# Tuning a nanobody against Legionella adenylyl-sulfate kinase

The target was adenylyl-sulfate kinase from Legionella, possibly a single domain of it: MALIWITGFSGAGKTTVAKILQEKMTAAGSHAVLLDGDELRKALGYTQQYSRDERKQIAFKYAHLASLIAKQGIDVIVATISMFEEVRTWNRQNNASYFEVYIKVSEQERRARDPKKLYASGQDLVSEQSLYEEPQNPDVTFDEERKLSPEDMATIIQQSIFEL

The starting nanobody was: QVQLVESGGGLVQAGGSLRLSCAASGFTYVILRMHWYRQAPGKEREWVAAIRVFRGRTHYADSVKGRFTISRDNAKNTVYLQMNSLKPEDTAVYYCNVEAIDLSPEIESYWGQGTQVTVSA

Here is the predicted structure of the unmutated complex.
Amino acid sequence: MALIWITGFSGAGKTTVAKILQEKMTAAGSHAVLLDGDELRKALGYTQQYSRDERKQIAFKYAHLASLIAKQGIDVIVATISMFEEVRTWNRQNNASYFEVYIKVSEQERRARDPKKLYASGQDLVSEQSLYEEPQNPDVTFDEERKLSPEDMATIIQQSIFEL
Amino acid sequence: QVQLVESGGGLVQAGGSLRLSCAASGFTYVILRMHWYRQAPGKEREWVAAIRVFRGRTHYADSVKGRFTISRDNAKNTVYLQMNSLKPEDTAVYYCNVEAIDLSPEIESYWGQGTQVTVSA
Repeated sequence: MALIWITGFSGAGKTTVAKILQEKMTAAGSHAVLLDGDELRKALGYTQQYSRDERKQIAFKYAHLASLIAKQGIDVIVATISMFEEVRTWNRQNNASYFEVYIKVSEQERRARDPKKLYASGQDLVSEQSLYEEPQNPDVTFDEERKLSPEDMATIIQQSIFEL
Repeated sequence: QVQLVESGGGLVQAGGSLRLSCAASGFTYVILRMHWYRQAPGKEREWVAAIRVFRGRTHYADSVKGRFTISRDNAKNTVYLQMNSLKPEDTAVYYCNVEAIDLSPEIESYWGQGTQVTVSA
């Protein structure tokens, strides 16, 4: 019953890594629920532009939902842009097994990837950085200098949470 | 480059205590498990204790169970071995060992230089 919290700015590859991780865990005989931030927003009706405080409260709702599922003995993967230290602190205090992942890619690389067309729309990417608080002490940080594939990242996460 | 620095060894009388430290640095991604091993003169290196980084579960060799405690400081990537009720049989060079992912996605094993523990009768 682990909570795996995968964060990073838009275009960092969070969803791709999370899906591969879920597939790897399934192949290894575990079942993991994936709570993807974009899918959660659709399912819960969070489709508007929200203030920083409102985004933090939404992030807390995701954290509480993930913890509720994890307490039933199910591994939970959360892929979210919502980076707030207060939420990460709550996660550490309220989950017996919490693994925090930061996928750090430069703004330039995020623009080049843009699989959701977020940056090509002309949105103000500077405001995204002002809304969120990057993790200071994640369990693992993936940065672009090493050029790891999403498969490699998912493998590293899986190995880090493996119980012998 | 991954570096492991042990400290805290020394000379102590039987029944005494020592606290060993091993500070890990230079890893790129993640430390998975941290171990203590020991090697007495003329003997094979033997496993003493382990701690898993995720969830923090600990394991001990039977010869030290109840006397030794392994722990870690997450913020410092430092593992400790608290050794209580020491016996002359505990005299050995104590080695830190770390299983980590550093330069490639494969798990690799790294060793410290060792620290001498001498327990006098």

The site lay mostly toward the target's C-terminus. It included helical residues (R146, D152 and much of T155 to I161), strand residues (Y98, F99 and V140 to F142) and loop residues such as A2, S97, L148, E163 and L164. Numbering is sequential along each chain and follows no antibody scheme.

Nothing here was measured in an experiment: the structures and the effects on binding are all computational predictions. Each trial made one or two substitutions in the reference, meaning the best design so far, and was compared with it.

## Trial 1: L32->H and F54->L

Combining L32->H in CDR1 with F54->L in CDR2 was predicted to be very harmful. The nanobody's L32 had rested against target Q159 and S160, while its F54 lay among target A2, S97, Y98, F99 and I161. The variant could not be placed reliably on the target. Leucine may be too small to replace the ring, but the histidine could also have been responsible.

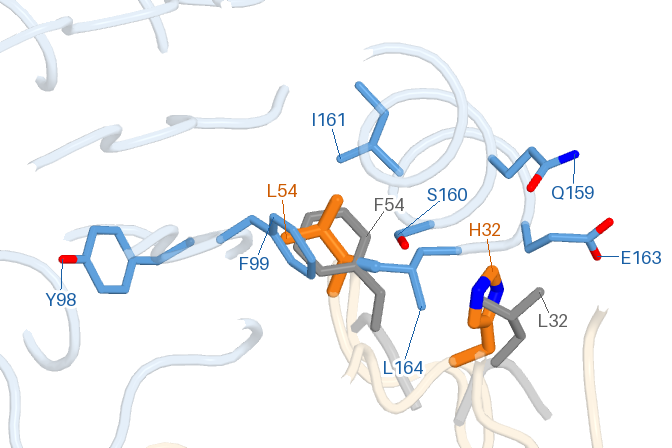
F54->L and L32->H near target Y98, F99, Q159, S160, I161, E163 and L164, with old side chains gray, new ones orange and target residues blue. Each close-up shows one of several predicted models, with close polar atoms joined by dashes; the text follows the consensus of the predictions, so the two can differ.

## Trial 2: V30->S

V30->S in CDR1 ranked far worse. The valine had only grazed target D139, I156 and S160, yet serine left the model without a dependable binding mode. Such light contacts hardly explain the loss, so a larger, nonpolar side chain may be needed to support the loop itself.

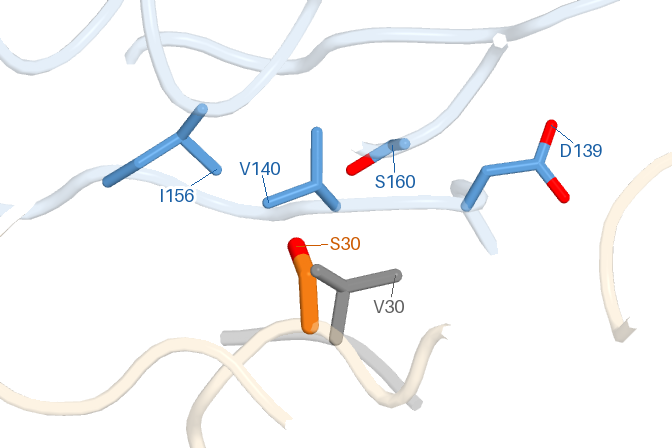
V30->S beside target D139, V140, I156 and S160.

## Trial 3: R52->K and L103->G

R52->K in CDR2 together with L103->G in CDR3 was predicted to stabilize the complex. Arginine had leaned on target L164. Lysine kept that contact and the positive charge, while also touching target E163 and hydrogen bonding to its backbone. In CDR3, glycine gave up only a faint contact with target R146.

The new hydrogen bond is a plausible source of the gain, though neither substitution was tried alone. This design became the reference.

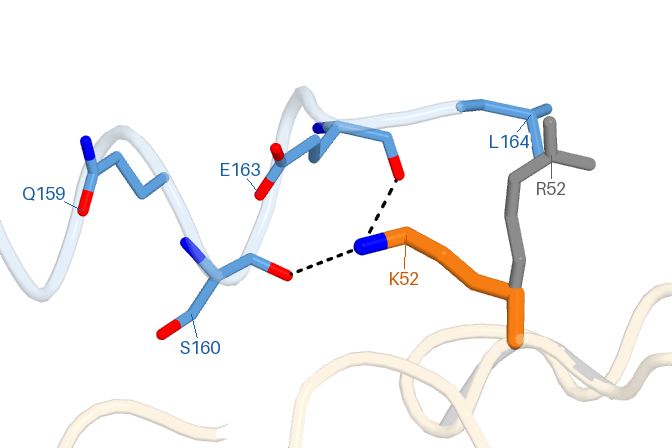
R52->K with target Q159, S160, E163 and L164.

## Trial 4: L32->K

L32->K was predicted to be harmless, ranking about level with the reference. Leucine had sat against target S160, whereas lysine lay along Q159 and hydrogen bonded to its backbone. The nanobody's V30 settled against target S160, and its K52 let go of target L164. These exchanges may have canceled out, and leucine stayed.

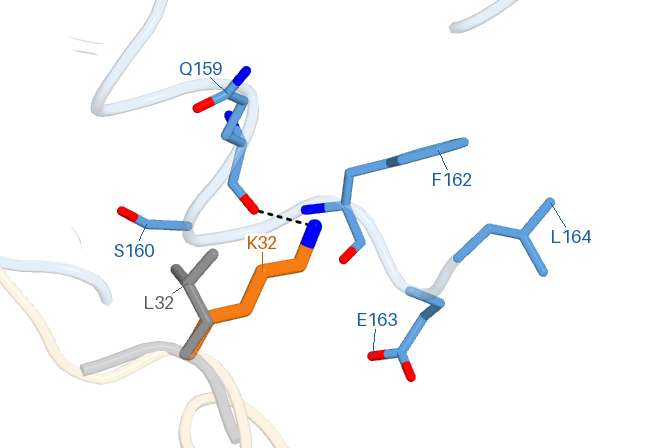
L32->K near target Q159, S160, F162, E163 and L164.

## Trial 5: Y29->K

Y29->K in CDR1 was predicted to destabilize the complex severely. The tyrosine had nestled against target F142, R146 and L148, and with lysine no convincing arrangement emerged. A flat ring suits those greasy side chains and the hydrocarbon stem of an arginine. Lysine probably lost that fit while bringing a positive charge close to target R146.

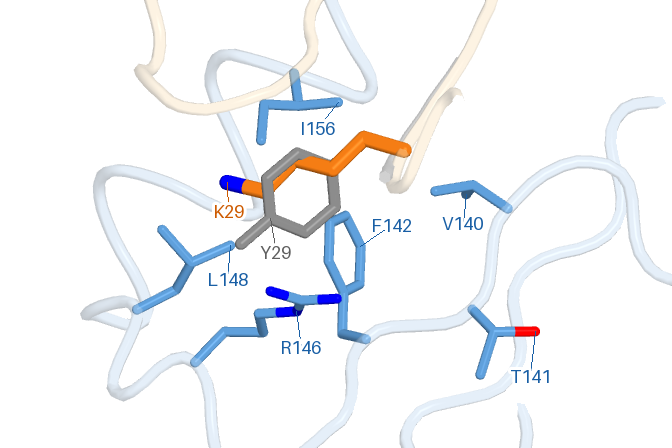
Y29->K, with the variant laid onto the earlier design's pose, beside target V140, T141, F142, R146, L148 and I156.

## Trial 6: Y29->F and V30->I

With Y29->F and V30->I, the ranking was essentially unchanged. Phenylalanine kept the ring's contacts with target F142, R146 and L148 and added V140 and I156. Isoleucine met target V140, where valine had only skimmed nearby residues. Among other shifts, the nanobody's T28 and D102 gained backbone hydrogen bonds to target R146, while its F54 lost target A2.

The tyrosine hydroxyl therefore looked dispensable, at least alongside I30. Neither substitution was kept.

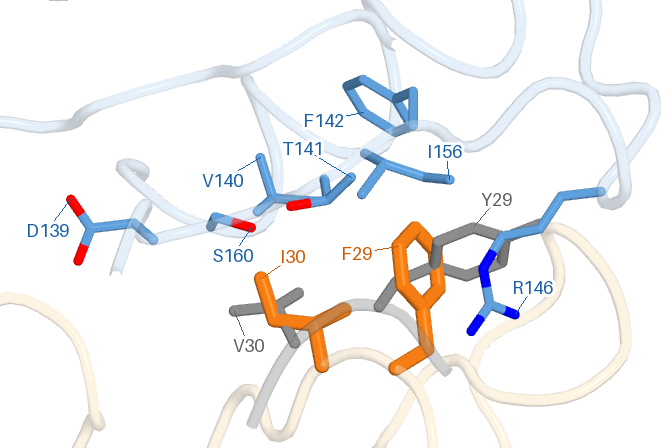
Y29->F and V30->I among target D139, V140, T141, F142, R146, I156 and S160.

## Trial 7: R33->I

The predicted effect of R33->I in CDR1 was neutral. Arginine had made no lasting contact with the target, and isoleucine found a nonpolar partner in target L164. However, the nanobody's K52 left target E163 to hydrogen bond with the backbone of F162, and its I107 lost target Q159. Contacts were rearranged without evident benefit, so R33 remained.

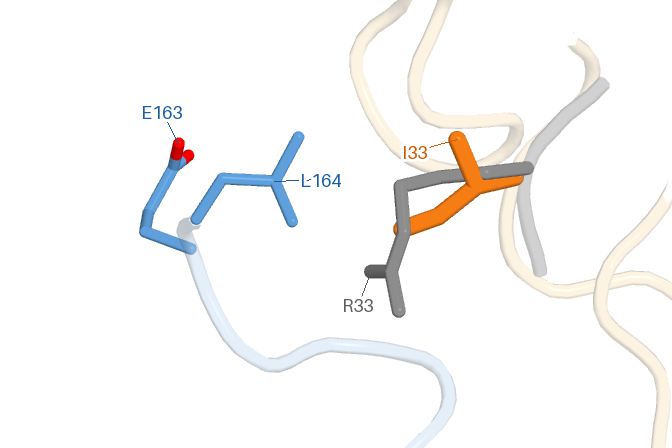
R33->I next to target E163 and L164.

## Trial 8: V30->L and I107->V

The pairing of V30->L with I107->V in CDR3 ranked worse. Leucine brushed target D139, I156 and S160 just as valine had, and position 107 still met target Q159. The differences lay nearby: the nanobody's Y29 lost target L148 and gained a hydrogen bond to the backbone of T141, while its T28 traded packing against target R146 for a backbone hydrogen bond.

Leucine branches farther from the backbone than valine or isoleucine and may have nudged CDR1, but I107->V could share the blame. Both were dropped.

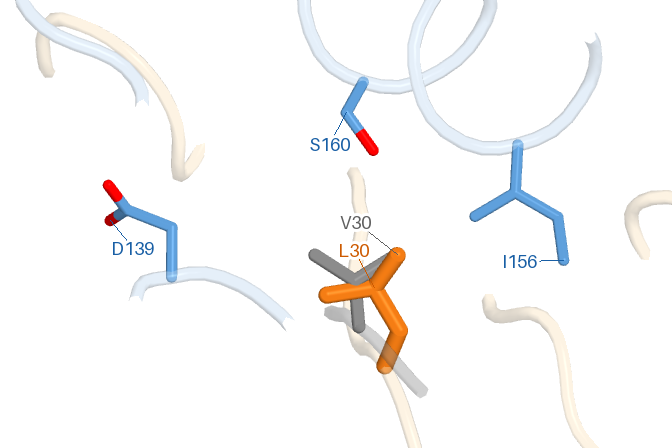
V30->L near target D139, I156 and S160.

## Trial 9: F54->N

On its own, F54->N was predicted to be very harmful. The phenylalanine had been surrounded by target A2, S97, F99 and I161, and the asparagine variant had no trustworthy docked position. A small polar amide probably cannot replace a broad hydrophobic ring in this largely nonpolar patch.

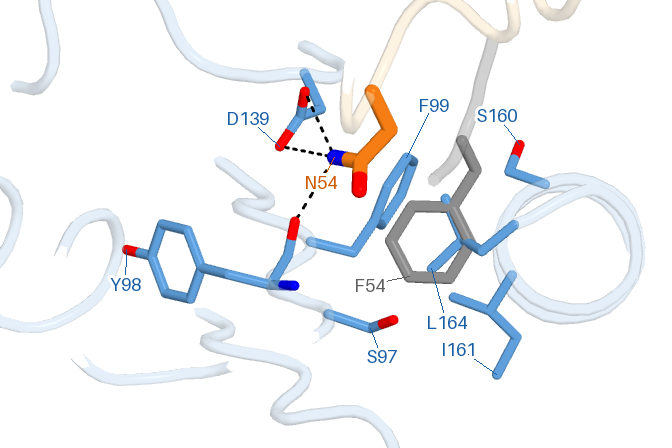
F54->N with target S97, Y98, F99, D139, S160, I161 and L164.

## Trial 10: F54->Y and I101->L

F54->Y combined with I101->L in CDR3 ranked far worse. Before the change, the nanobody's F54 occupied the patch around target F99 and I161, and its I101 rested on the target helix at I156 and Q159. Afterward, the complex could not be modeled with confidence. The added hydroxyl may have lacked room, or leucine may have fitted the helix poorly. The trial could not separate the two.

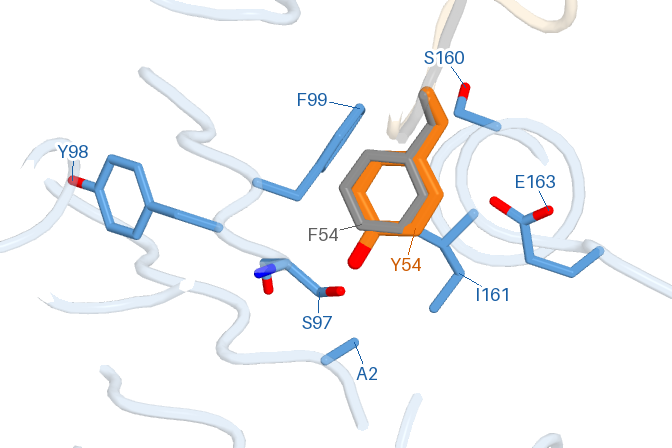
F54->Y among target A2, S97, Y98, F99, S160, I161 and E163.

## Trial 11: T28->Y

T28->Y in CDR1 was predicted to be helpful. Threonine had simply lain against target R146. The longer tyrosine preserved that contact and formed hydrogen bonds to target D143 and E145, although the nanobody's K52 slipped away from target L164. Reaching these acidic residues may have contributed to the gain, and the variant became the reference.

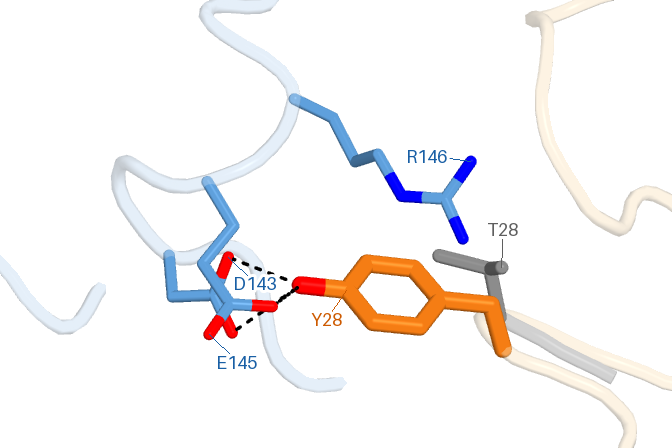
T28->Y beside target D143, E145 and R146.

## Trial 12: Y28->I and D102->V

Making Y28->I along with D102->V in CDR3 produced a design that ranked better. Isoleucine gave up the tyrosine's hydrogen bonds to target D143 and E145 and its contact with R146. Position 102 had no persistent target partner before or after. The one addition was the nanobody's F27, which now lay against target R146.

The contacts explain this poorly, but they show that the hydrogen bonds from position 28 were not essential. Either substitution might have altered loop shape, and both were carried into the new reference.

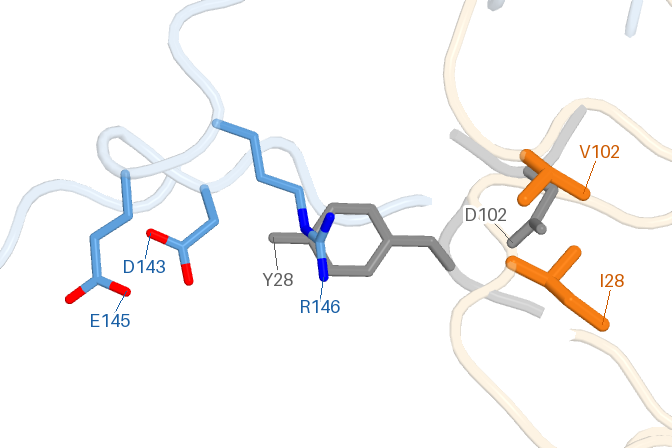
Y28->I and D102->V with target D143, E145 and R146.

## Trial 13: F27->Q

F27->Q in CDR1 was predicted to destabilize the complex. Glutamine still touched target R146, as phenylalanine had, so the difference may lie in the kind of contact. An aromatic face can interact favorably with arginine's flat, charged tip in a way that an amide does not match. F27 was retained.

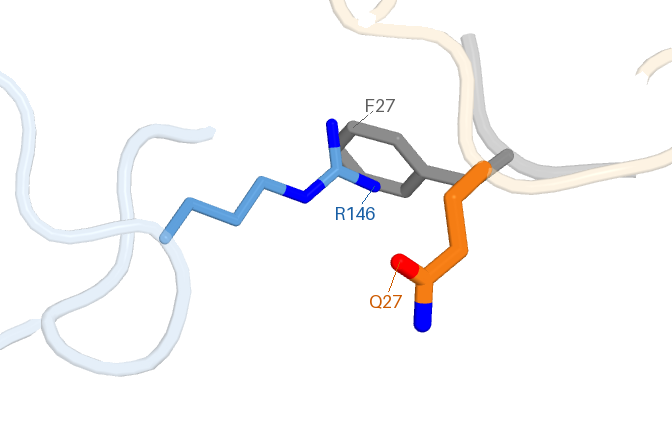
F27->Q next to target R146.

## Trial 14: F27->L

F27->L ranked worse than the reference. Leucine kept the position hydrophobic but made only glancing contact with target R146. Together with the glutamine result, this suggested that the ring's shape or aromatic character mattered more than greasiness alone.

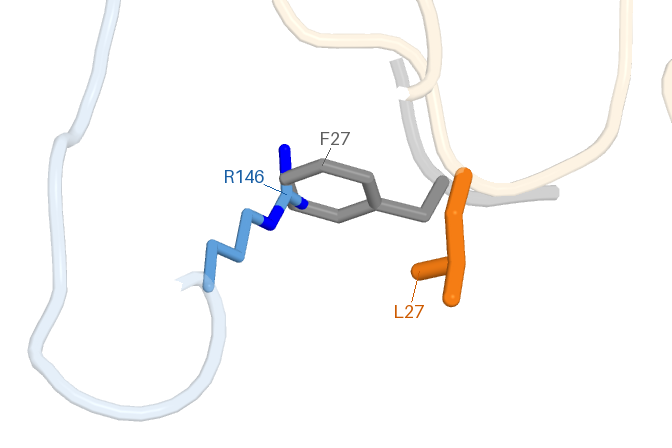
F27->L next to target R146.

## Trial 15: F27->Y and R55->F

F27->Y with R55->F in CDR2 was predicted to be strongly harmful. Tyrosine scarcely reached target R146, despite being aromatic. At position 55, arginine had made a hydrogen bond to target S97 and a salt bridge with E163. Phenylalanine lay against target S97, I161 and E163 but could supply neither polar interaction.

The neighboring F54 also left target A2, S97 and I161 for D139 and S160, while the nanobody's V102 gained a backbone hydrogen bond to target R146. Disturbing CDR2 may have been the main cost, although the substitutions were not separated. Neither was kept.

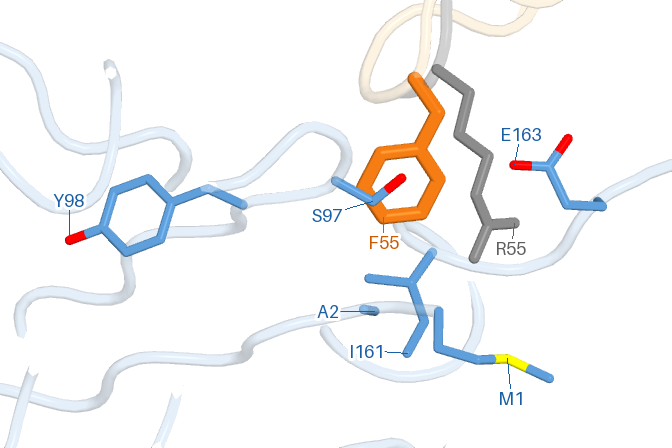
R55->F among target M1, A2, S97, Y98, I161 and E163.

## Trial 16: R55->D and I107->V

R55->D paired with I107->V ranked worse. Aspartate lost the arginine's interactions with target S97 and replaced the salt bridge with a negative charge close to target E163. Position 107 remained at the fringe of target Q159 with either side chain. The charge reversal is the likelier cause, though I107->V was never tested alone.

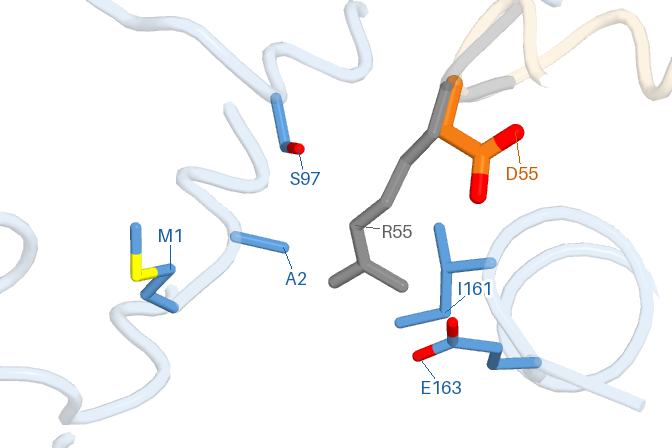
R55->D near target M1, A2, S97, I161 and E163.

## The best design

The design from trial 12 was the best overall: QVQLVESGGGLVQAGGSLRLSCAASGFIYVILRMHWYRQAPGKEREWVAAIKVFRGRTHYADSVKGRFTISRDNAKNTVYLQMNSLKPEDTAVYYCNVEAIVGSPEIESYWGQGTQVTVSA

It carried T28->I, R52->K, D102->V and L103->G, ranked far better than the starting nanobody, and had a confidently predicted interface. Of its changed residues, only K52 made steady contact with the target, now through a hydrogen bond to the backbone of L164.

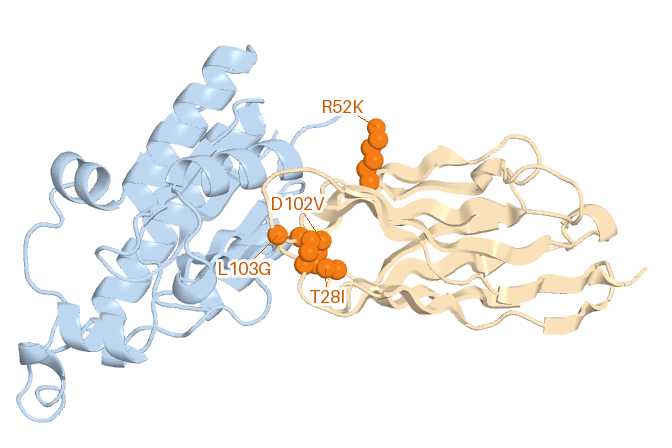
The whole final complex, with the target pale blue, the nanobody pale orange and the side chains that differ from the start as orange spheres.

## What this target wants from a binder

The predictions favor aromatic side chains in two largely nonpolar patches. Binder position 29 should present tyrosine, or possibly phenylalanine, to target V140, F142, R146, L148 and I156. Position 54 should present phenylalanine to target A2, S97, Y98, F99 and I161. Lysine at 29 and asparagine at 54 are choices to avoid, and even leucine and tyrosine at 54 appeared only in poorly ranked pairs.

Around those anchors, the models favor F27 against target R146, K52 near the backbone of the target's tail, and R55 reaching target S97 and E163, where an acidic replacement is best avoided. The best design also covered the target helix with nonpolar L32, I101 and P105. Position 30 appears to suit valine or isoleucine, and serine there was very costly.

Positions 28, 32 and 33 seem more permissive, as do 102 and 103, though the latter two changed only in pairs. At such positions, an extra contact did not reliably improve predicted binding, so the predictions favor exploring them while keeping the aromatic anchors and the salt bridge intact.